# A nanobody against the spore germination protein GerPD

The target is GerPD, a spore germination protein from Sporosarcina, and the sequence used may represent only one domain of it. The site is a face of beta strands mixing hydrophobic and polar side chains, together with neighboring loops. The binder is a 118-residue nanobody (VHH).

Target sequence: MSNTTRPGRNDAPICELLMNLPPLTALTEVVVDGIPFAVTSFININSDTNLAYFLSTVGTTLIVDCDSLSQVSF

Starting binder sequence: EVQLQESGGGLVQAGGSLRLSCAASGSISGYPLGGWYRQAPGKQREVVAVIMSDGSTSYVDSVKGRFTISRDNAKNTVYLQMNSLKPEDTAVYYCNVLDDGRDPYEEWGKGTLVTVSS

A model of the two together, with the target as the first chain:
């Protein structure tokens, strides 16, 4: 993550990470707007919309703007 | 928001095949992700296969080479062809389609039971 912010700079490096992460990669946690969620899997990301999809440990699907993610744990 | 109905499950011997269907009540062309999931008794739901609107597919390792997900937007249906079935594939299978929203639902259907006898 860059420690400087500039116009046009990518302020959401998690989006780039997810765009290069194989679909269905196992995860343990994601943090969305400062709130941790226990997950089992990264499902995929739609690069046109920046929406990321995860399967939670309770069997729900989390759909989040990847710009709102601050942490992804494996 | 569409309603989804899973079908095609049943009892089958190991080595057999089944084809699951996920029929939507309306257009799925606006849903970039379709998926099949399964849950065996006492276990967490797991993702089995996903298909994106661009046609790309991904599978959990335990089903690669045996299962094929496909999508027919004209019929508003997502399919899962399951070949070389094993007893460990026994589960209730669920489908979902996810939009770029936030579609809160997310309500899982009742699913379709697949039982594979040894």
């Amino acid at each position: 993550m860059s420690n400087t912010t500039r116009p046009g700079r990518n302020d959401a490096p998690i989006c780039e990470l997810l765009m290069n992460l194989p679909p269905l990669t196992a995860l343990t946690e994601v943090v969305v707007d400062g709130i941790p969620f226990a997950v089992t899997s990264f499902i995929n990301i739609n690069s046109d919309t920046n929406l990321a999809y995860f399967l939670s440990t309770v069997g729900t699907t989390l759909i989040v703007d990847c710009d709102s993610l601050s942490q992804v744990s494996f | 928001e569409v309603q989804l109905q899973e079908s095609g499950g049943g009892l089958v011997q190991a080595g057999g095949s089944l084809r699951l269907s996920c029929a939507a009540s309306g257009s799925i062309s606006g849903y970039p992700l379709g998926g099949w999931y399964r849950q065996a008794p006492g276990k967490q739901r797991e993702v089995v296969a996903v298909i994106m609107s661009d046609g790309s597919t991904s599978y959990v390792d335990s089903v690669k080479g045996r299962f094929t997900i496909s999508r027919d937007n004209a019929k508003n249906t997502v399919y899962l062809q399951m070949n070389s079935l094993k007893p460990e594939d026994t589960a209730v299978y669920y489908c979902n389609v996810l939009d770029d929203g936030r579609d809160p639902y997310e309500e899982w259907g009742k699913g379709t039971l697949v039982t594979v006898s040894s």

All structures and outcomes here come from computation, with no experimental measurement. Residues are numbered sequentially along each chain, not by an antibody scheme.

At the start, binder Leu33 in CDR1 packs against target Ile43 and Tyr53. CDR2 meets target Pro23, Leu24, Ile43 and Asn44, while CDR3 lies against target Tyr53 and Thr61. The framework adds hydrophobic contacts and hydrogen bonds to the target backbone. Every edit is made in the binder, and each trial is compared with the baseline, the best design so far.

## The three CDRs at the strand face

Trial 1. With Pro32 to Asp, Ser58 to Ala and Asp99 to Gly installed, the nanobody is predicted to be a superior binder. Pro32 in CDR1 only grazes target Asn46 and Tyr53, whereas Asp packs against both and hydrogen bonds to them, as suits a carboxylate facing amide and hydroxyl donors. Ala58 in CDR2 keeps the contacts with target Pro23 and Leu24. Gly99 in CDR3 gives up a backbone hydrogen bond to target Tyr53, and binder Met52 slips from target Asn44. Asp32 is the likeliest source of the gain, though it is not tested alone. All three edits enter the baseline.

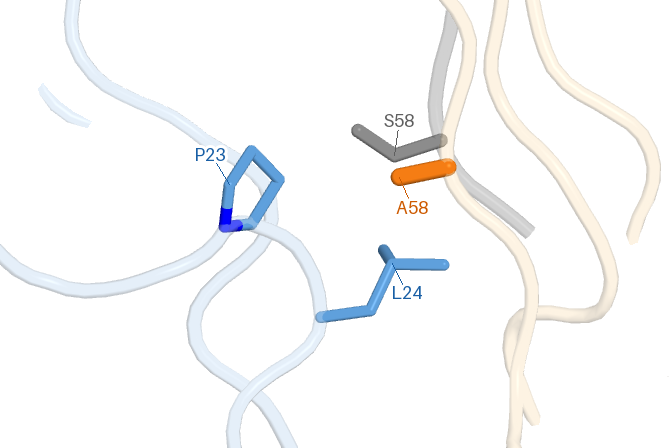
Binder Ser58 to Ala beside target Pro23 and Leu24, with the old side chain gray, the new one orange and target residues blue. These views use one predicted model apiece and draw its polar contacts as dashes; the text goes by what most predictions agree on, which may be fewer bonds.

Trial 2. For Gly30 to Ser with Met52 to Asp, predicted binding is down. Position 30 in CDR1 has no lasting target contact in either form. Met52 in CDR2 brushes target Pro23 and Asn44, and Asp brushes only the latter. Binder Trp108 also loses its hydrogen bond to the backbone of target Gly59. Bringing a charge near the nonpolar proline may be costly.

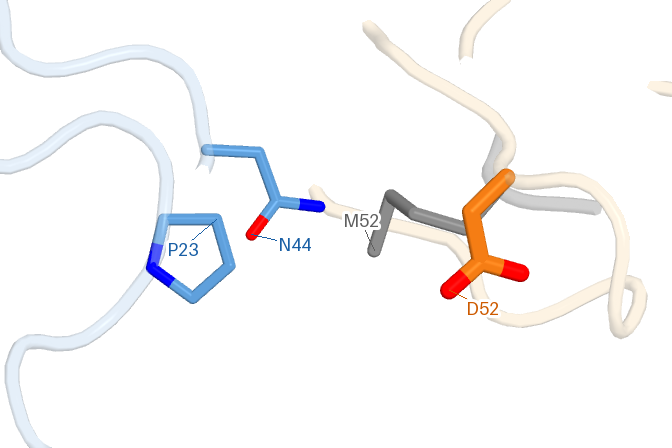
Binder Met52 to Asp, with target Pro23 and Asn44.

Trial 3. Leu33 to Phe and Leu98 to Ile are evaluated together, and the computed effect is unfavorable. Both keep their partners: target Ile43 and Tyr53 for position 33, and target Tyr53 and Thr61 for position 98 in CDR3. Binder Asp32, however, stops packing against target Asn46, perhaps displaced by the larger ring next door.

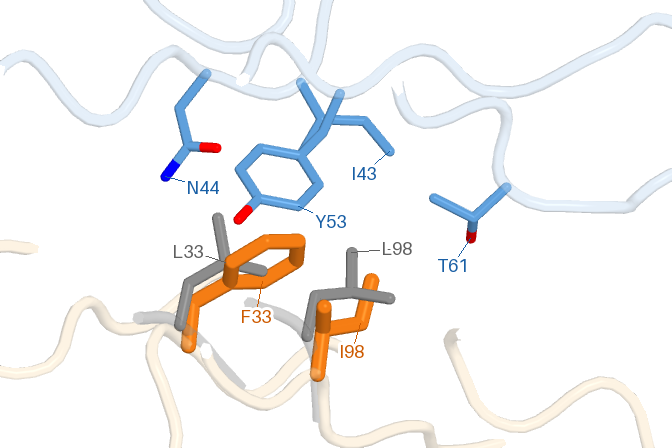
Binder Leu98 to Ile and Leu33 to Phe, with target Ile43, Asn44, Tyr53 and Thr61.

## Positions 32, 58 and 99, from the proline loop to the tyrosine

Trial 4. Met52 to Leu, Ala58 to Ser and Gly99 to Asp greatly weaken predicted binding. No reliable complex emerges, so the new contacts are unknown. The edits branch a side chain near target Pro23, return a hydroxyl to the nonpolar Pro23 and Leu24 patch, and restore a charge near target Tyr53. Keeping Asp32 is evidently not enough.

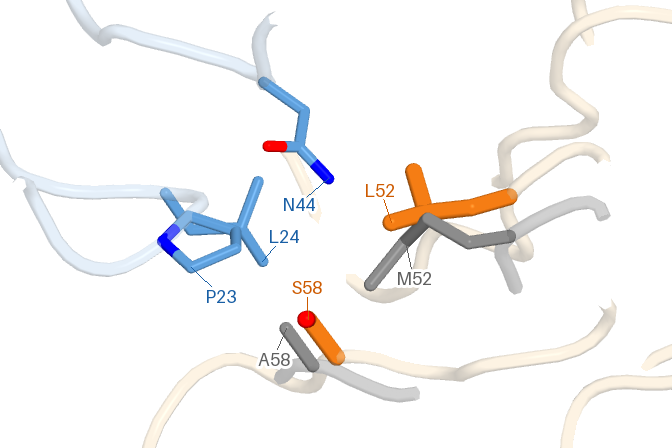
Binder Ala58 to Ser and Met52 to Leu, with target Pro23, Leu24 and Asn44.

Trial 5. With Asp32 to Ser, Ala58 to Ser and Gly99 to Asp, the binder is expected to be far inferior. Its placement is again uncertain. Serine is shorter than aspartate and may not bridge target Asn46 and Tyr53. The reversions at 58 and 99 are shared with trial 4, suggesting that one or both also matter.

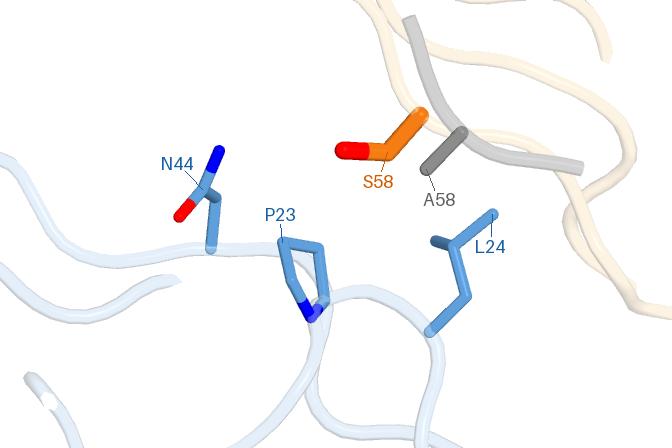
Binder Ala58 to Ser, with target Pro23, Leu24 and Asn44.

Trial 6. The prediction for Asp32 to Pro, Leu98 to Ile and Gly99 to Ser is that binding is sharply down. Proline has no polar side chain, and the hydrogen bonds to target Asn46 and Tyr53 give way to glancing contact. Ile98 adds packing with target Ile63, and Ser99, like glycine, only skims target Tyr53. The loss at position 32 is the most plausible cause.

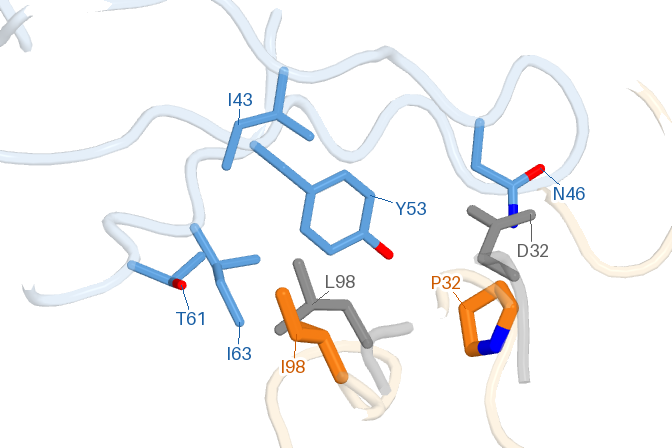
Binder Leu98 to Ile and Asp32 to Pro, with target Ile43, Asn46, Tyr53, Thr61 and Ile63.

Trial 7. Asp32 to Thr with Ala58 to Leu is computed to be strongly unfavorable. There is no dependable model to inspect. Threonine removes the carboxylate that serves target Asn46 and Tyr53, and leucine may be too large where alanine already meets target Pro23 and Leu24.

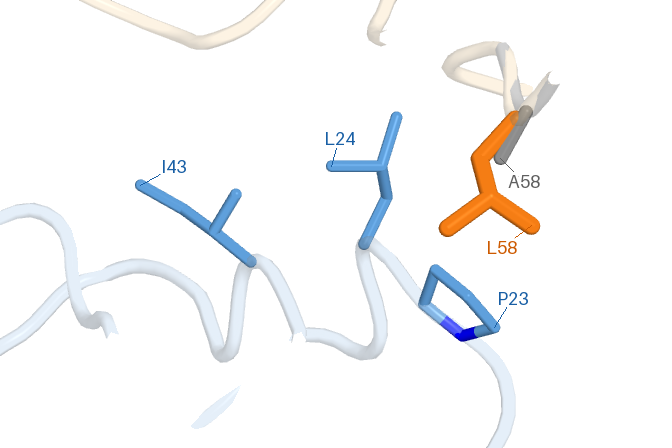
Binder Ala58 to Leu, with the variant laid onto the earlier pose beside target Pro23, Leu24 and Ile43.

## Positions 33, 98 and 106 and their neighbors

Trial 8. Tyr59 to Ile, Leu98 to Trp and Glu106 to Thr markedly weaken modelled binding. The variant finds no convincing position. In the baseline, Tyr59 in CDR2 just reaches target Leu24, Leu98 rests on target Tyr53 and Thr61, and Glu106 in CDR3 hydrogen bonds to the backbone and side chain of that threonine. An indole at 98 could crowd this area, but the causes cannot be separated.

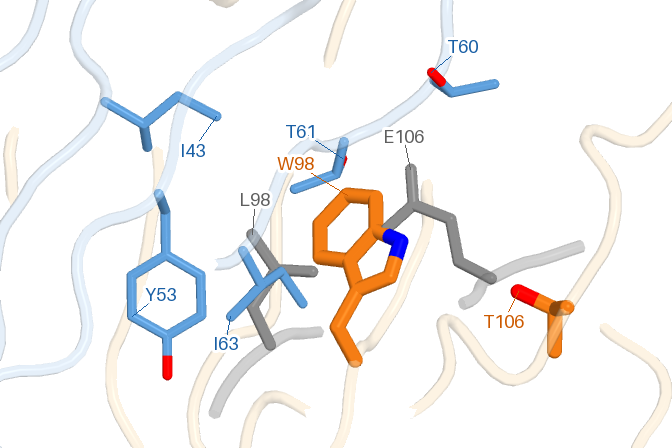
Binder Leu98 to Trp and Glu106 to Thr, with target Ile43, Tyr53, Thr60, Thr61 and Ile63.

Trial 9. With Leu33 to Phe, Tyr59 to Pro and Glu106 to Leu in place, a much poorer binder is predicted. No trustworthy pose results. Phenylalanine adds bulk against target Ile43 and Tyr53, proline may distort the CDR2 backbone, and a leucine side chain cannot hydrogen bond to target Thr61.

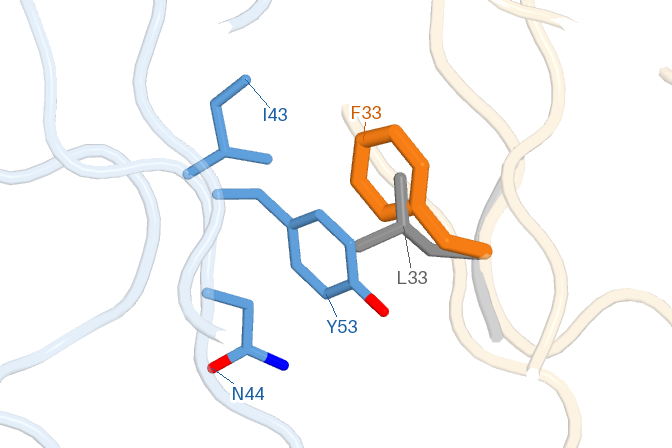
Binder Leu33 to Phe, with the variant laid onto the earlier pose beside target Ile43, Asn44 and Tyr53.

Trial 10. For Met52 to Gln, Ala58 to Ile and Leu98 to Gln, computed binding is far down. The complex is too uncertain to read. Isoleucine enlarges the residue facing target Pro23 and Leu24, while the glutamines put polar amides where nonpolar side chains meet target Pro23 and Tyr53. Any of these could contribute.

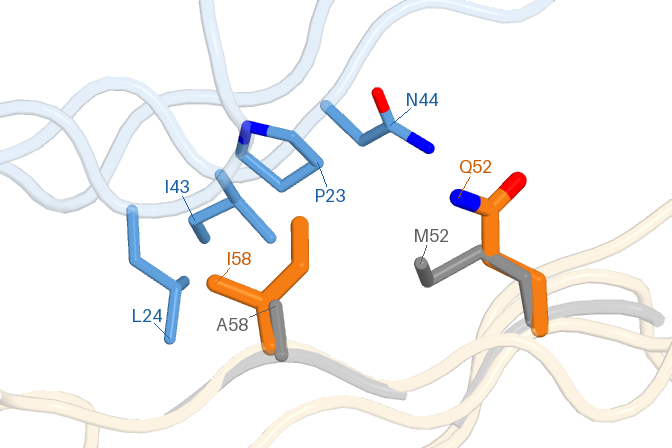
Binder Ala58 to Ile and Met52 to Gln, with the variant laid onto the earlier pose beside target Pro23, Leu24, Ile43 and Asn44.

Trial 11. Leu33 to Val and Glu106 to Asp are evaluated as a pair, and the prediction is favorable. Each shortens a side chain while preserving its character. Val33 keeps target Tyr53 but leaves Ile43. Asp106 loses the hydrogen bonds and packing with target Thr61 and only brushes Thr60. These thinner contacts do not explain the gain. Both edits join the baseline.

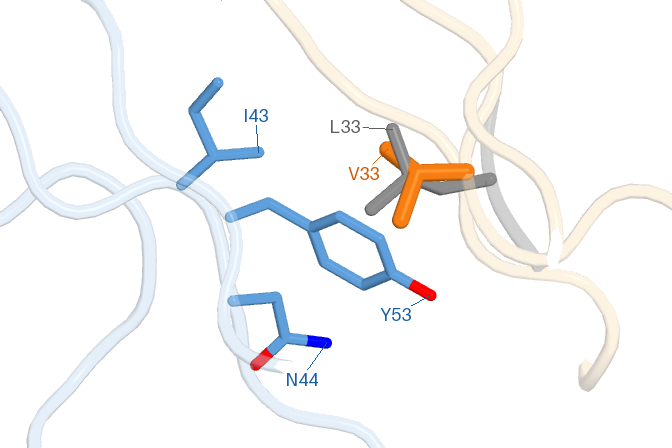
Binder Leu33 to Val, with target Ile43, Asn44 and Tyr53.

Trial 12. Val33 to Ser, Leu98 to Thr and Gly99 to Arg severely weaken predicted binding. No credible complex forms. In the baseline, Val33 covers target Tyr53, and Leu98 packs against target Ile43, Tyr53 and Thr61. Small hydroxyl-bearing residues probably cover this patch poorly, and arginine adds bulk and charge beside it.

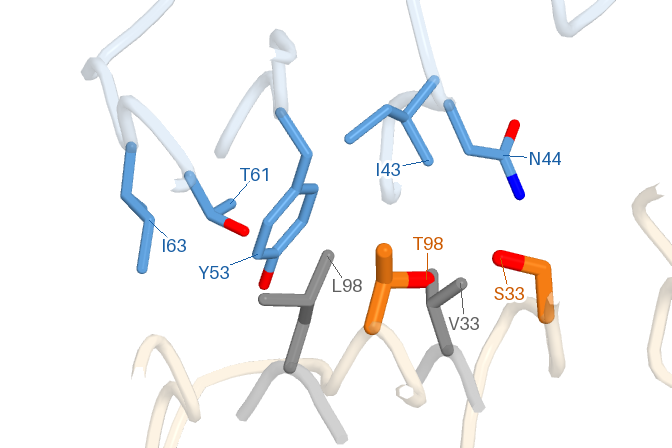
Binder Leu98 to Thr and Val33 to Ser, with target Ile43, Asn44, Tyr53, Thr61 and Ile63.

Trial 13. With Gly34 to Leu and Leu98 to Ile installed, the model gives a superior binder. Ile98 keeps target Ile43, Tyr53 and Thr61 and adds Ile63, while binder Val33 gains packing with target Ile43. Position 34 makes no steady target contact before or after, so leucine may act by supporting CDR1. Ile98 also appears in the losing trials 3 and 6, so any benefit seems to depend on its company. Both edits are carried forward.

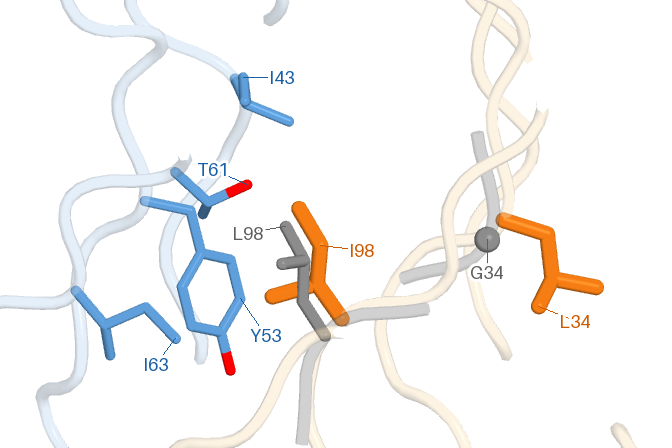
Binder Leu98 to Ile and Gly34 to Leu, with target Ile43, Tyr53, Thr61 and Ile63.

## CDR3 along the threonine strand

Trial 14. For Asp100 to Gln, Pro104 to Asn and Tyr105 to Trp, predicted binding is up. Gln100 comes into light contact with target Asn46, which Asp100 lacks. Asn104 gives up proline's slight contacts with target Leu51 and Ile63, and Trp105 grazes target Ile63 as tyrosine does. Binder Val33 leaves target Ile43 again. Such marginal contacts do not account for the result, which may reflect loop shape or charge. The baseline takes all three edits.

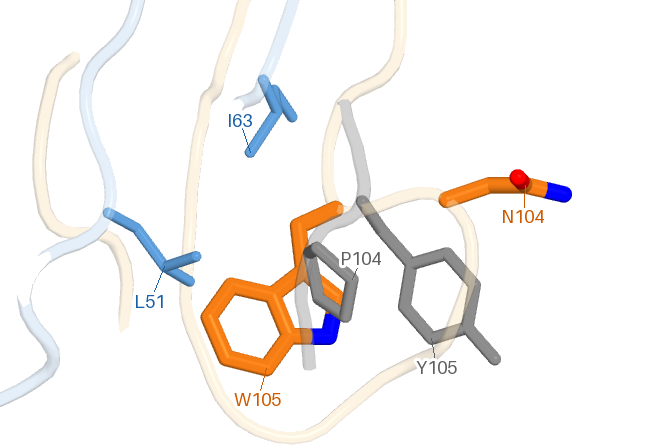
Binder Pro104 to Asn and Tyr105 to Trp, with the old binder laid onto the new pose beside target Leu51 and Ile63.

Trial 15. Asn96 to Lys, Ile98 to Val and Trp105 to Tyr are together computed to be highly unfavorable. Asn96 in CDR3 skims target Thr61, and the longer lysine also skims Gly59 and Thr60. Val98 keeps target Tyr53 and Thr61, while Tyr105 loses touch with target Ile63. Despite gains at binder Met52, Ala58 and Asp106, binder Asp32 lets go of target Asn46, and binder Arg45 loses its hydrogen bond to the backbone of target Gly59. The whole binder may be sitting differently.

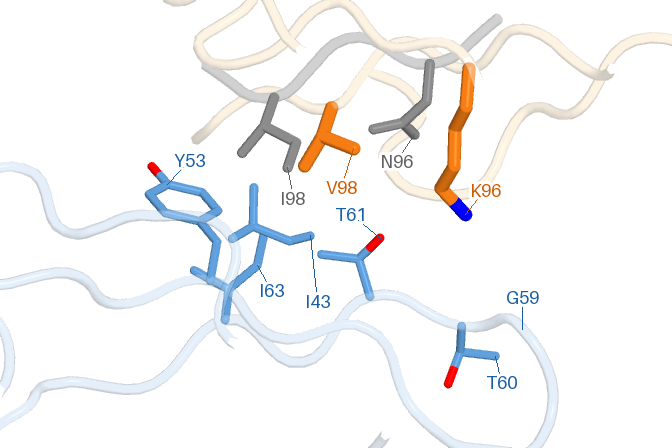
Binder Ile98 to Val and Asn96 to Lys, with target Ile43, Tyr53, Gly59, Thr60, Thr61 and Ile63.

Trial 16. Val33 to Phe and Asp106 to Glu greatly weaken modelled binding. In this baseline Asp106 packs against target Thr61 and hydrogen bonds to it, and glutamate adds a bond to its backbone. Phe33 keeps target Tyr53, and binder Ala58 regains target Pro23. Yet packing is lost between binder Asp32, Val47 and Trp108 and target Asn46, Ile43 and Leu55, respectively. The loosening at Asp32 echoes trial 3 and casts suspicion on the phenylalanine.

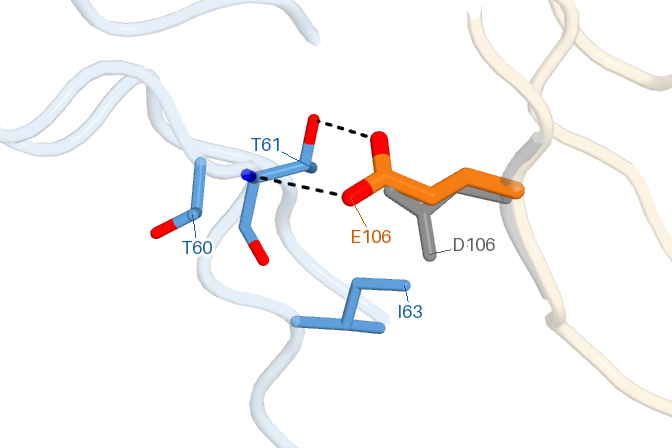
Binder Asp106 to Glu, with target Thr60, Thr61 and Ile63.

## The asparagine edge and the hydrophobic center

Trial 17. With Asp32 to Tyr and Tyr59 to Phe installed, the binder is predicted to be inferior. Tyr32 still packs against target Asn46 and Tyr53 and adds Ile45, but its hydrogen bonds move to target Asn44 and the Ile45 backbone. Binder Val33 loses target Tyr53, while position 59 stays in faint contact with target Leu24. The ring's wider reach apparently does not replace what aspartate provides.

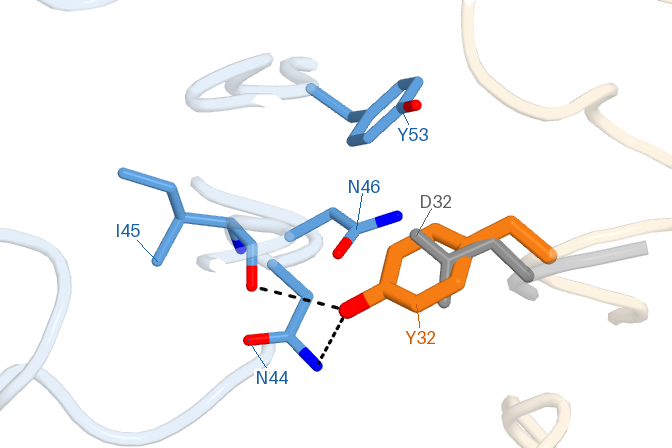
Binder Asp32 to Tyr, with target Asn44, Ile45, Asn46 and Tyr53.

Trial 18. For Val50 to Pro, Asn96 to Ser and Ile98 to Leu, expected binding is steeply down. Pro50 in CDR2 keeps target Leu24, Leu98 keeps target Tyr53 and Thr61, and Ser96 loses a slight contact with Thr61. Binder Val47 replaces Trp108 against target Leu55, and binder Met52 and Ala58 gain packing. The contacts hardly explain so large a fall, though proline may strain the binder's strand.

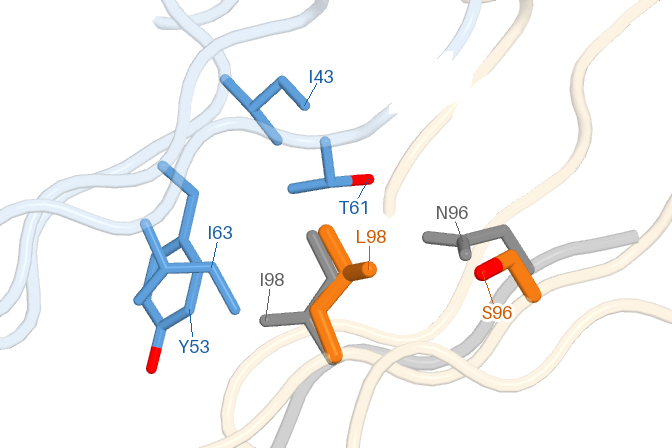
Binder Ile98 to Leu and Asn96 to Ser, with target Ile43, Tyr53, Thr61 and Ile63.

## The interface as a whole

The best design is that of trial 14, which also carries the edits of trials 1, 11 and 13. It is predicted to bind far better than the start, with a confidently modelled interface.

Final binder sequence: EVQLQESGGGLVQAGGSLRLSCAASGSISGYDVLGWYRQAPGKQREVVAVIMSDGSTAYVDSVKGRFTISRDNAKNTVYLQMNSLKPEDTAVYYCNVIGQGRDNWDEWGKGTLVTVSS

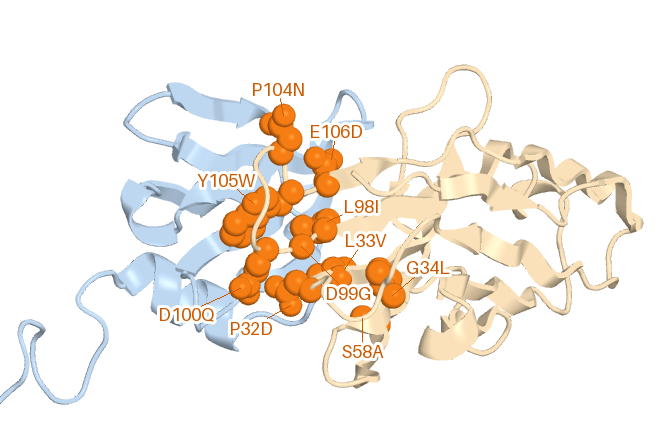
The final complex, with the target pale blue, the binder pale orange and side chains that differ from the start as orange spheres.

Because every trial combines edits, the preferences at single positions are inferences. The predictions favor a binder that surrounds target Tyr53, with a short carboxylate at 32 hydrogen bonding to it and to Asn46, and compact hydrophobic residues, Val33 and Ile98, packing against it. Ile98 also meets target Thr61, where Asp106 supplies a hydrogen bond.

Around target Pro23, Leu24 and Ile43, they favor the nonpolar binder residues Val47, Val50, Met52 and a small Ala58. In the framework, Tyr37 and Trp108 cover target Leu55, Gln44 meets target Thr57, and Arg45 hydrogen bonds to the backbone of target Gly59. Leu34, Gly99, Gln100, Asn104 and Trp105 accompany the gains with little direct contact.

The predictions argue against replacing Asp32, placing phenylalanine at 33, enlarging 58, putting polar residues at 33, 52 or 98, and introducing proline at 50 or 59. They favor keeping the fit around target Asn46 and Tyr53 over adding contacts elsewhere.